The target is the quinol monooxygenase YgiN from Actinomycetota.

Target sequence: MHVMIRSKVGAEHVERSLELLREVYAELDRVRPERLRYASYQLDDKVTFVAFAEMDGPEVLRPLEAFQRYRAALDEFCEDPPELTMLDEVGSYGFR

Starting nanobody, numbered sequentially along the chain: EVQLVESGGGLVQAGGSLGLSCSASGLSVSDNDMGWYRQAPGKQREFVARILYNGTTYYADTVKGRFTISRDNAKNTVYLQMNSLKPEDTAVYYCSSSLLGVPHYWGQGTLVTVSS

Structure prediction before any mutation:
């Protein structure tokens, strides 16, 4: 499956959101889950974050403690719930 | 194919209790992160409670100690027990199923009115 996740946090939560995201990527570097591609981007407005994930299913990310902490924090940091969009891949270049 | 059907909403006096149910079909509540959100008139939909696939629970600060989320895997049903209700708890309550911690499927909602 391919998904895009969009989250908009309050300006006062931006730095903490970045810290939690860095912990997610540190955990990924240790665990090295198979068949996962995951990338996160901060938009120019500084408060909007977009992530792209390619995986067989959500069970790849679910057991990761740092991922769960980041998601729990977003319940507080986002005024509106994050949005998930299912994607059909049309093509890719340079992502592997 | 995925359907979430809430029930149990109604009118209750402040200080009272009310239990909500969410029957799921097309997915298993034991294998998914399930949650409750609410939307008061003129306001945005806000997080209330979540139960993860592994049984871990999270609550909004405004409901901690008063609300309890639970599930019955055999009945494929999620519950929200609401105690010590306040007028500000008045809202339409939505059951949700999350994908990657993000709400993806929604029920139709059930109205809870708390009178003072």
């Amino acid at each position: 499956m391919h998904v895009m996740i969009r989250s908009k946090v309050g300006a006062e939560h931006v730095e903490r959101s970045l810290e939690l995201l860095r912990e997610v990527y540190a955990e990924l570097d240790r665990v090295r889950p198979e068949r996962l591609r995951y990338a996160s981007y901060q938009l120019d407005d500084k408060v909007t974050f977009v992530a792209f994930a390619e995986m067989d299913g959500p069970e790849v990310l679910r057991p990761l403690e740092a991922f769960q902490r980041y998601r729990a924090a977003l319940d507080e940091f986002c005024e509106d719930p994050p949005e998930l969009t299912m994607l059909d891949e049309v093509g890719s270049y340079g992502f592997r | 194919e995925v359907q979430l059907v809430e029930s149990g909403g109604g009118l209750v006096q402040a200080g009272g209790s009310l239990g909500l149910s969410c029957s799921a079909s097309g997915l298993s509540v034991s294998d998914n992160d399930m949650g409750w959100y609410r939307q008061a008139p003129g306001k945005q939909r806000e997080f209330v409670a979540r139960i993860l696939y592994n049984g871990t629970t999270y609550y909004a600060d405004t409901v901690k100690g008063r609300f309890t989320i639970s599930r019955d895997n055999a009945k494929n049903t999620v519950y929200l027990q609401m105690n010590s209700l306040k007028p500000e708890d008045t809202a339409v309550y939505y059951c949700s199923s999350s994908l990657l911690g993000v709400p993806h499927y929604w029920g139709q909602g059930t109205l809870v009115t708390v009178s003072s």

All structures and effects described here are computed, with each outcome resting on how a predicted interface scores rather than on a measurement.

The first variant changes L to M at position 100, in the binder's CDR3, and scores about level with the starting design. The leucine lies against a hydrophobic patch formed by target I5, M55, P58, L61 and L84. Methionine gives up P58 but reaches V3 and A53, while binder R50 comes to rest against target R71. One flexible nonpolar side chain seems to serve about as well as the other, and the starting design stays.

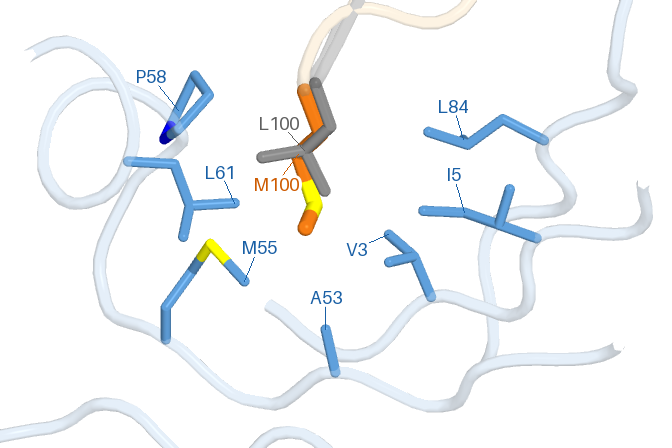
L to M at binder position 100 among target I5, M55, P58, L61 and L84, with the old side chain gray, the new one orange and the target's residues blue. Here and below, any dashes link polar atoms that lie close in one sampled model; some don't hold up in repeat predictions, and the text doesn't count them.

Next come R to P at position 50 and L to R at 52, both in CDR2, with P to V at 103 in CDR3. Together they are predicted to impair binding. Binder R50 had a salt bridge to target D75, albeit close to the like charge of target R71, while L52 only grazed target Q68 and P103 brushed target R71, P81 and P82. The variant cannot be placed reliably on the target. Proline cannot keep the salt bridge and may distort the strand, but the edits cannot be separated.

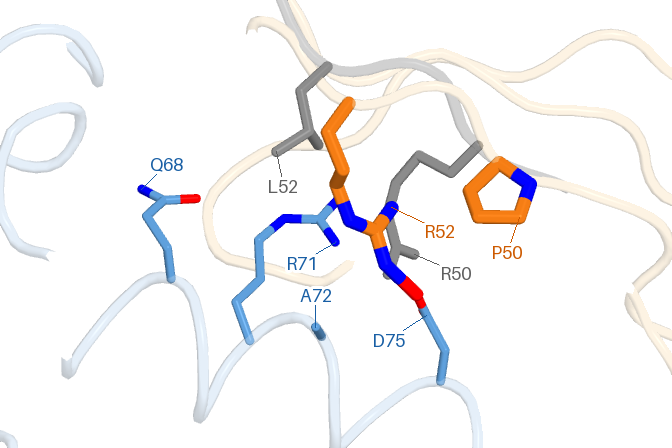
R to P at 50 and L to R at 52, near target Q68, R71 and D75.

Another variant combines L to R at 52, Y to N at 53 and P to D at 103, and it scores below the starting design. Its position on the target is also uncertain. The ring of binder Y53, in CDR2, had lain against target R62, a contact that asparagine would struggle to reproduce. That loss or either new charge could be responsible.

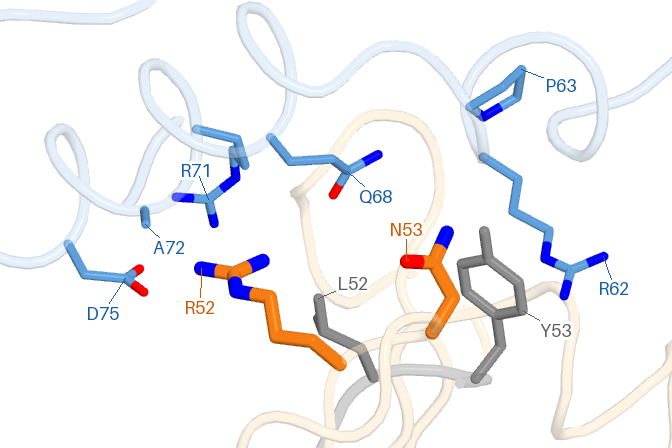
L to R at 52 and Y to N at 53, with target R62, Q68 and R71.

With Y to R at position 58, in CDR2, the modelled interaction gets stronger. The tyrosine simply rested on target A72. Arginine keeps that contact, hydrogen bonds to the A72 backbone and forms a salt bridge with target D75. These polar links probably explain the gain, which comes even though binder L100 slips away from target L61. This becomes the best design so far.

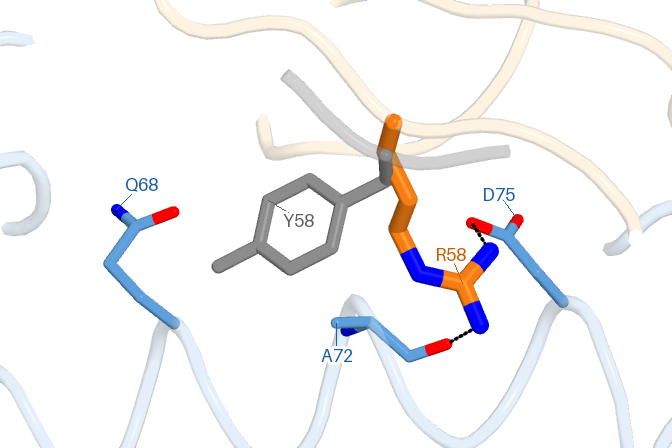
Y to R at 58, beside target A72 and D75.

S to T at 28 in CDR1, R to K at 58 and H to R at 104 in CDR3 together lower the predicted affinity. Position 28 has no lasting contact either way. Lysine at 58 keeps the hydrogen bond and salt bridge but no longer lies against target A72. Arginine at 104 adds target M86 to the histidine's contact with L84, and binder L100 trades target L84 for L61. The poorer fit at A72 may matter, though no edit is tested alone, and R58 is kept.

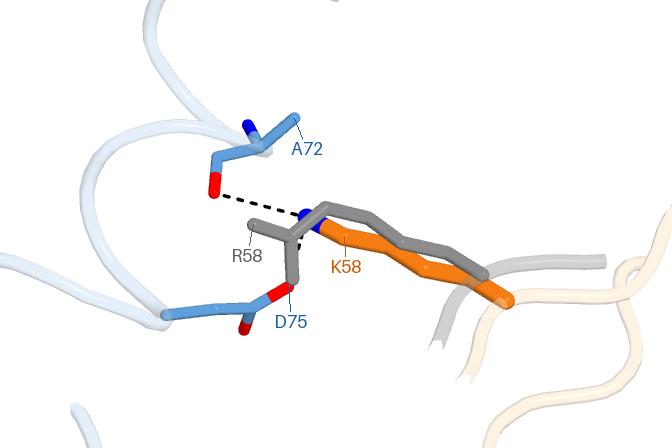
R to K at 58, beside target A72 and D75.

On its own, Y to V at position 53 is expected to hurt. The tyrosine's contact was with target R62, and with valine the model no longer settles on a binding arrangement. An aromatic face suits the long, flat-ended side chain of arginine, and a short, branched residue is probably a poor substitute.

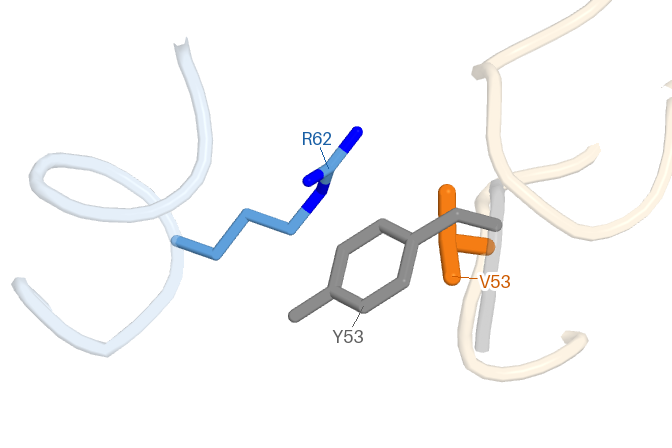
Y to V at 53, next to target R62.

A variant carrying D to E at 31 in CDR1, Y to D at 53 and L to M at 100 scores below the best design so far. Binder D31 had a backbone hydrogen bond with target R62, and E31 holds no steady contact. D53 replaces the ring's contact with a salt bridge to R62, and M100 sits in the hydrophobic patch as it did before. Since methionine was neutral earlier, suspicion falls on the edits around R62, where the new charge pair is not enough to rescue the variant.

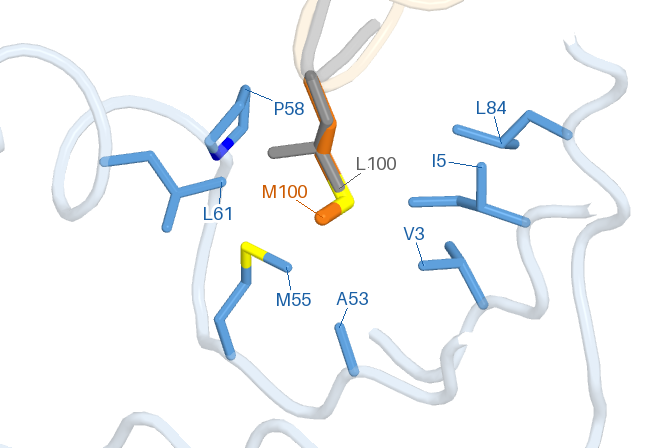
L to M at 100, with target V3, I5, A53, M55, L61 and L84.

Changing H to Q at position 104 leaves predicted affinity essentially unchanged. Both side chains touch target L84. Nearby, binder L100 gains target L61 and F67 and loses L84, and binder L99 loses target M1. The loop appears to rearrange its contacts without net benefit, so the edit is not carried forward here.

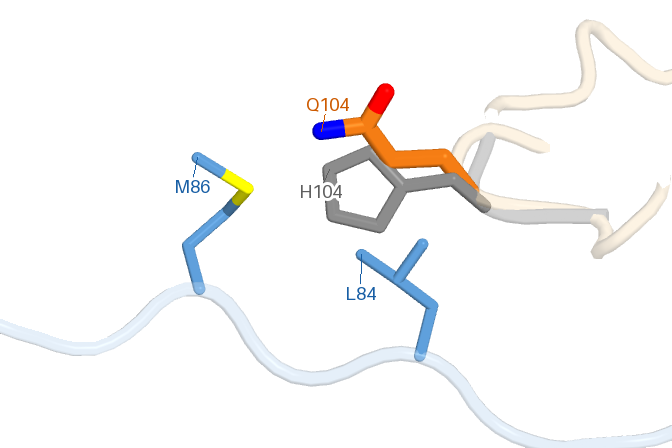
H to Q at 104, near target L84 and M86.

L to D at position 52 makes the modelled interaction weaker. Neither residue has a persistent contact with the target, and the only contact lost is a distant one, between binder framework W106 and target P81. The contacts offer no clear explanation.

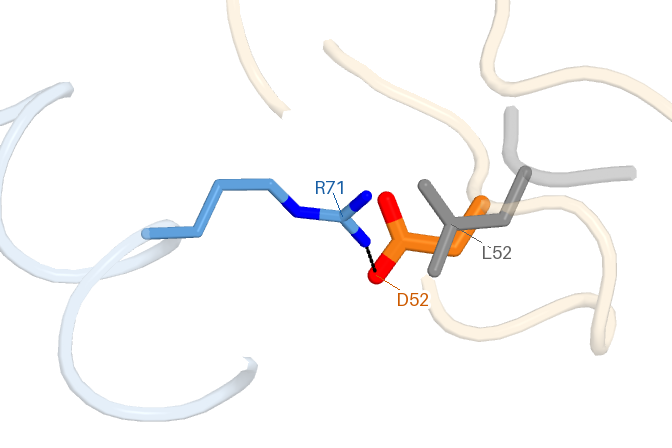
L to D at 52, with target R71.

Y to T at 53, L to G at 100 and V to T at 102 are together predicted to impair binding severely. Binder Y53 had covered target R62, L100 had occupied the hydrophobic patch, and V102, in CDR3, had nestled against target I5, P82, E83 and L84. No dependable arrangement emerges for the variant. Each edit removes nonpolar surface from a contact, so the damage may well be shared.

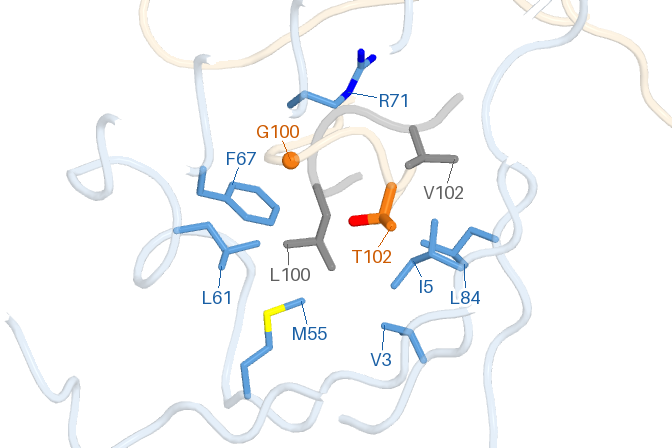
L to G at 100 and V to T at 102, with target I5, M55, R71 and L84.

Predicted affinity is much lower with D to N at 31, Y to S at 53 and P to V at 103. The model is unsure where this binder sits. D31 and Y53 had both engaged target R62, whereas P103 only skimmed target P81 and P82. Losing the ring at 53 fits the earlier valine result, but the other edits may contribute.

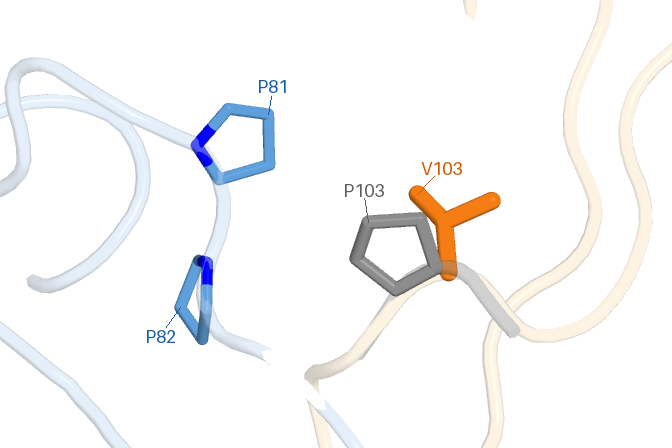
P to V at 103, near target P81 and P82.

The single edit L to R at position 100 scores far below the best design so far. Leucine lay among target I5, M55, P58 and L84, and the arginine variant has no trustworthy placement. A long, positively charged side chain is probably costly to bury in this nonpolar site, particularly with target R62 nearby.

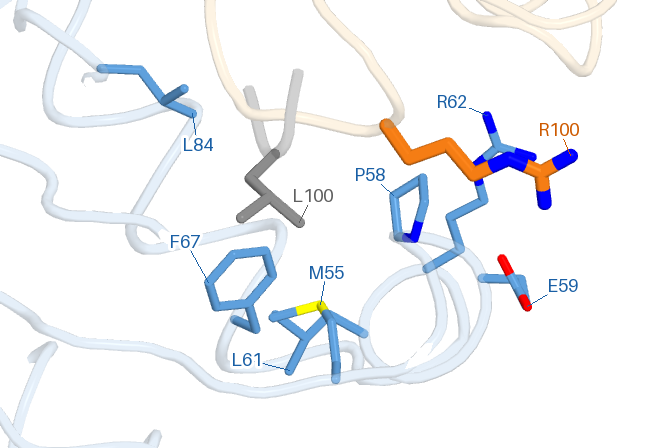
L to R at 100, laid onto the earlier design's pose, with target M55, P58, L61 and R62.

R to K at position 50 is predicted to improve binding. Both residues form a salt bridge with target D75, so the contacts do not account for the difference. Lysine's smaller charged group might fit more easily beside binder R58 and target R71, but that is conjecture. K50 joins R58 in the best design so far.

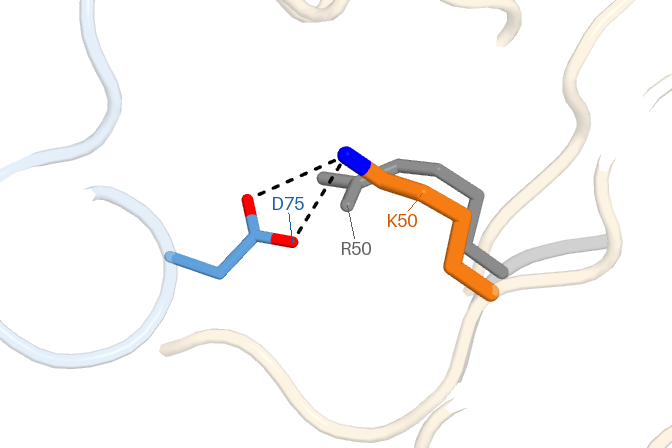
R to K at 50, next to target D75.

N to D at 54 in CDR2, L to N at 100 and H to Q at 104 together give a higher predicted affinity. Position 54 makes no stable contact before or after. Asparagine at 100 leaves target I5, M55 and L84, stays against P58 and L61, reaches F67 and hydrogen bonds to the P58 backbone. Q104 only brushes target L84 and M86, and binder L99 loses target M1. A small, neutral amide finding a backbone partner at the edge of the patch is a plausible source of the gain, especially as Q104 alone was neutral earlier. Still, neither N100 nor D54 is isolated, and all three edits are carried forward.

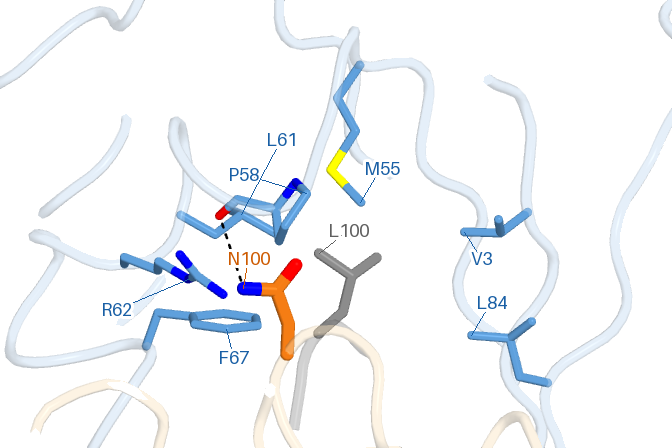
L to N at 100, with target M55, P58, L61 and F67.

After N to W at position 100, the modelled interaction gets much weaker. Tryptophan touches target M55 and L61, but the hydrogen bond to P58 and the contacts with P58 and F67 are gone. Since leucine and methionine were accommodated without that bond, the bulk of the rigid ring is probably part of the problem. N100 stays.

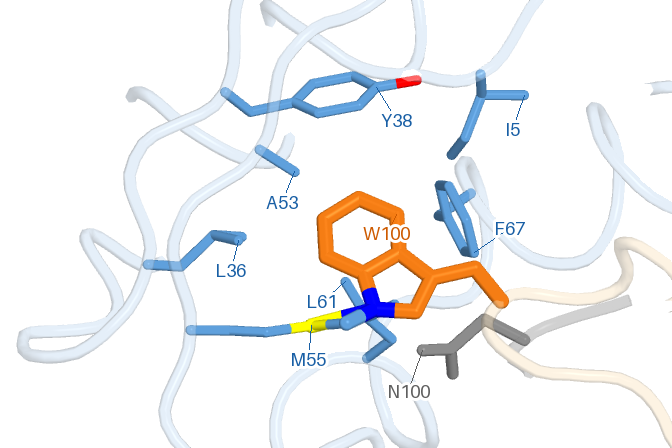
N to W at 100, among target M55, L61 and F67.

Y to R at 53, L to A at 99 and P to L at 103 are expected to hurt badly in combination. Binder Y53 had rested on target R62 and L99 on target P58 and L84, with P103 lightly touching target P81, P82 and L84. The model finds no convincing placement. Arginine at 53 would face a like charge and alanine at 99 would strip away nonpolar contact, though their shares are unknown.

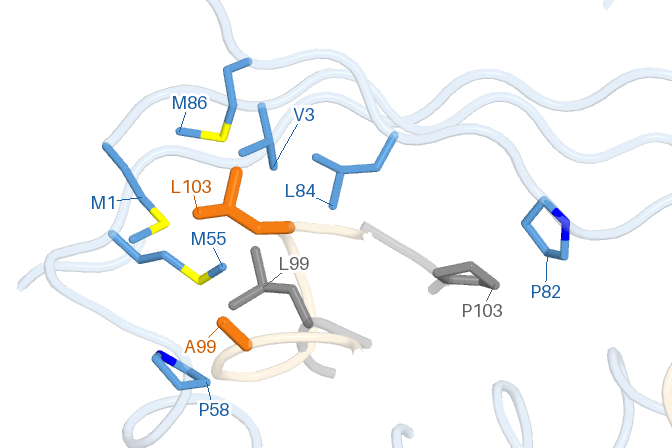
L to A at 99 and P to L at 103, laid onto the earlier design's pose, with target P58, P82 and L84.

The best design overall carries R to K at 50, N to D at 54, Y to R at 58, L to N at 100 and H to Q at 104. It scores far above the starting nanobody, and its interface is predicted with confidence.

Final sequence: EVQLVESGGGLVQAGGSLGLSCSASGLSVSDNDMGWYRQAPGKQREFVAKILYDGTTRYADTVKGRFTISRDNAKNTVYLQMNSLKPEDTAVYYCSSSLNGVPQYWGQGTLVTVSS

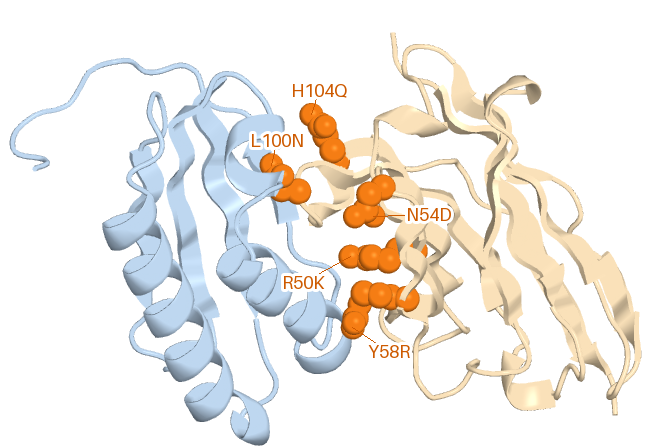
The final complex, with the target pale blue, the binder pale orange and the side chains that differ from the start as orange spheres.

The predictions favor a binder that meets target D75 with positive charge: lysine at 50, and arginine at 58, which also engages target A72. At target R62 they favor the ring of binder Y53 alongside the backbone hydrogen bond from D31. Every variant that replaced Y53 scored lower, although only valine was tried alone.

In CDR3, the favored arrangement has nonpolar L99 against target P58 and L84, and V102 against target I5, R71, P82 and L84. Position 100 suits an uncharged side chain of moderate size: leucine or methionine within the hydrophobic patch or, in the best combination, asparagine bonded to the target's P58 backbone. The binder's framework completes the interface, with Y37, R45 and W106 on target P81, Q44 on D80 and F47 on D75.

The predictions argue against arginine or tryptophan at binder position 100, aspartate at 52 and giving up the ring at 53. Shrinking the nonpolar CDR3 residues and replacing P103 also look unfavorable, though that evidence comes only from combined edits.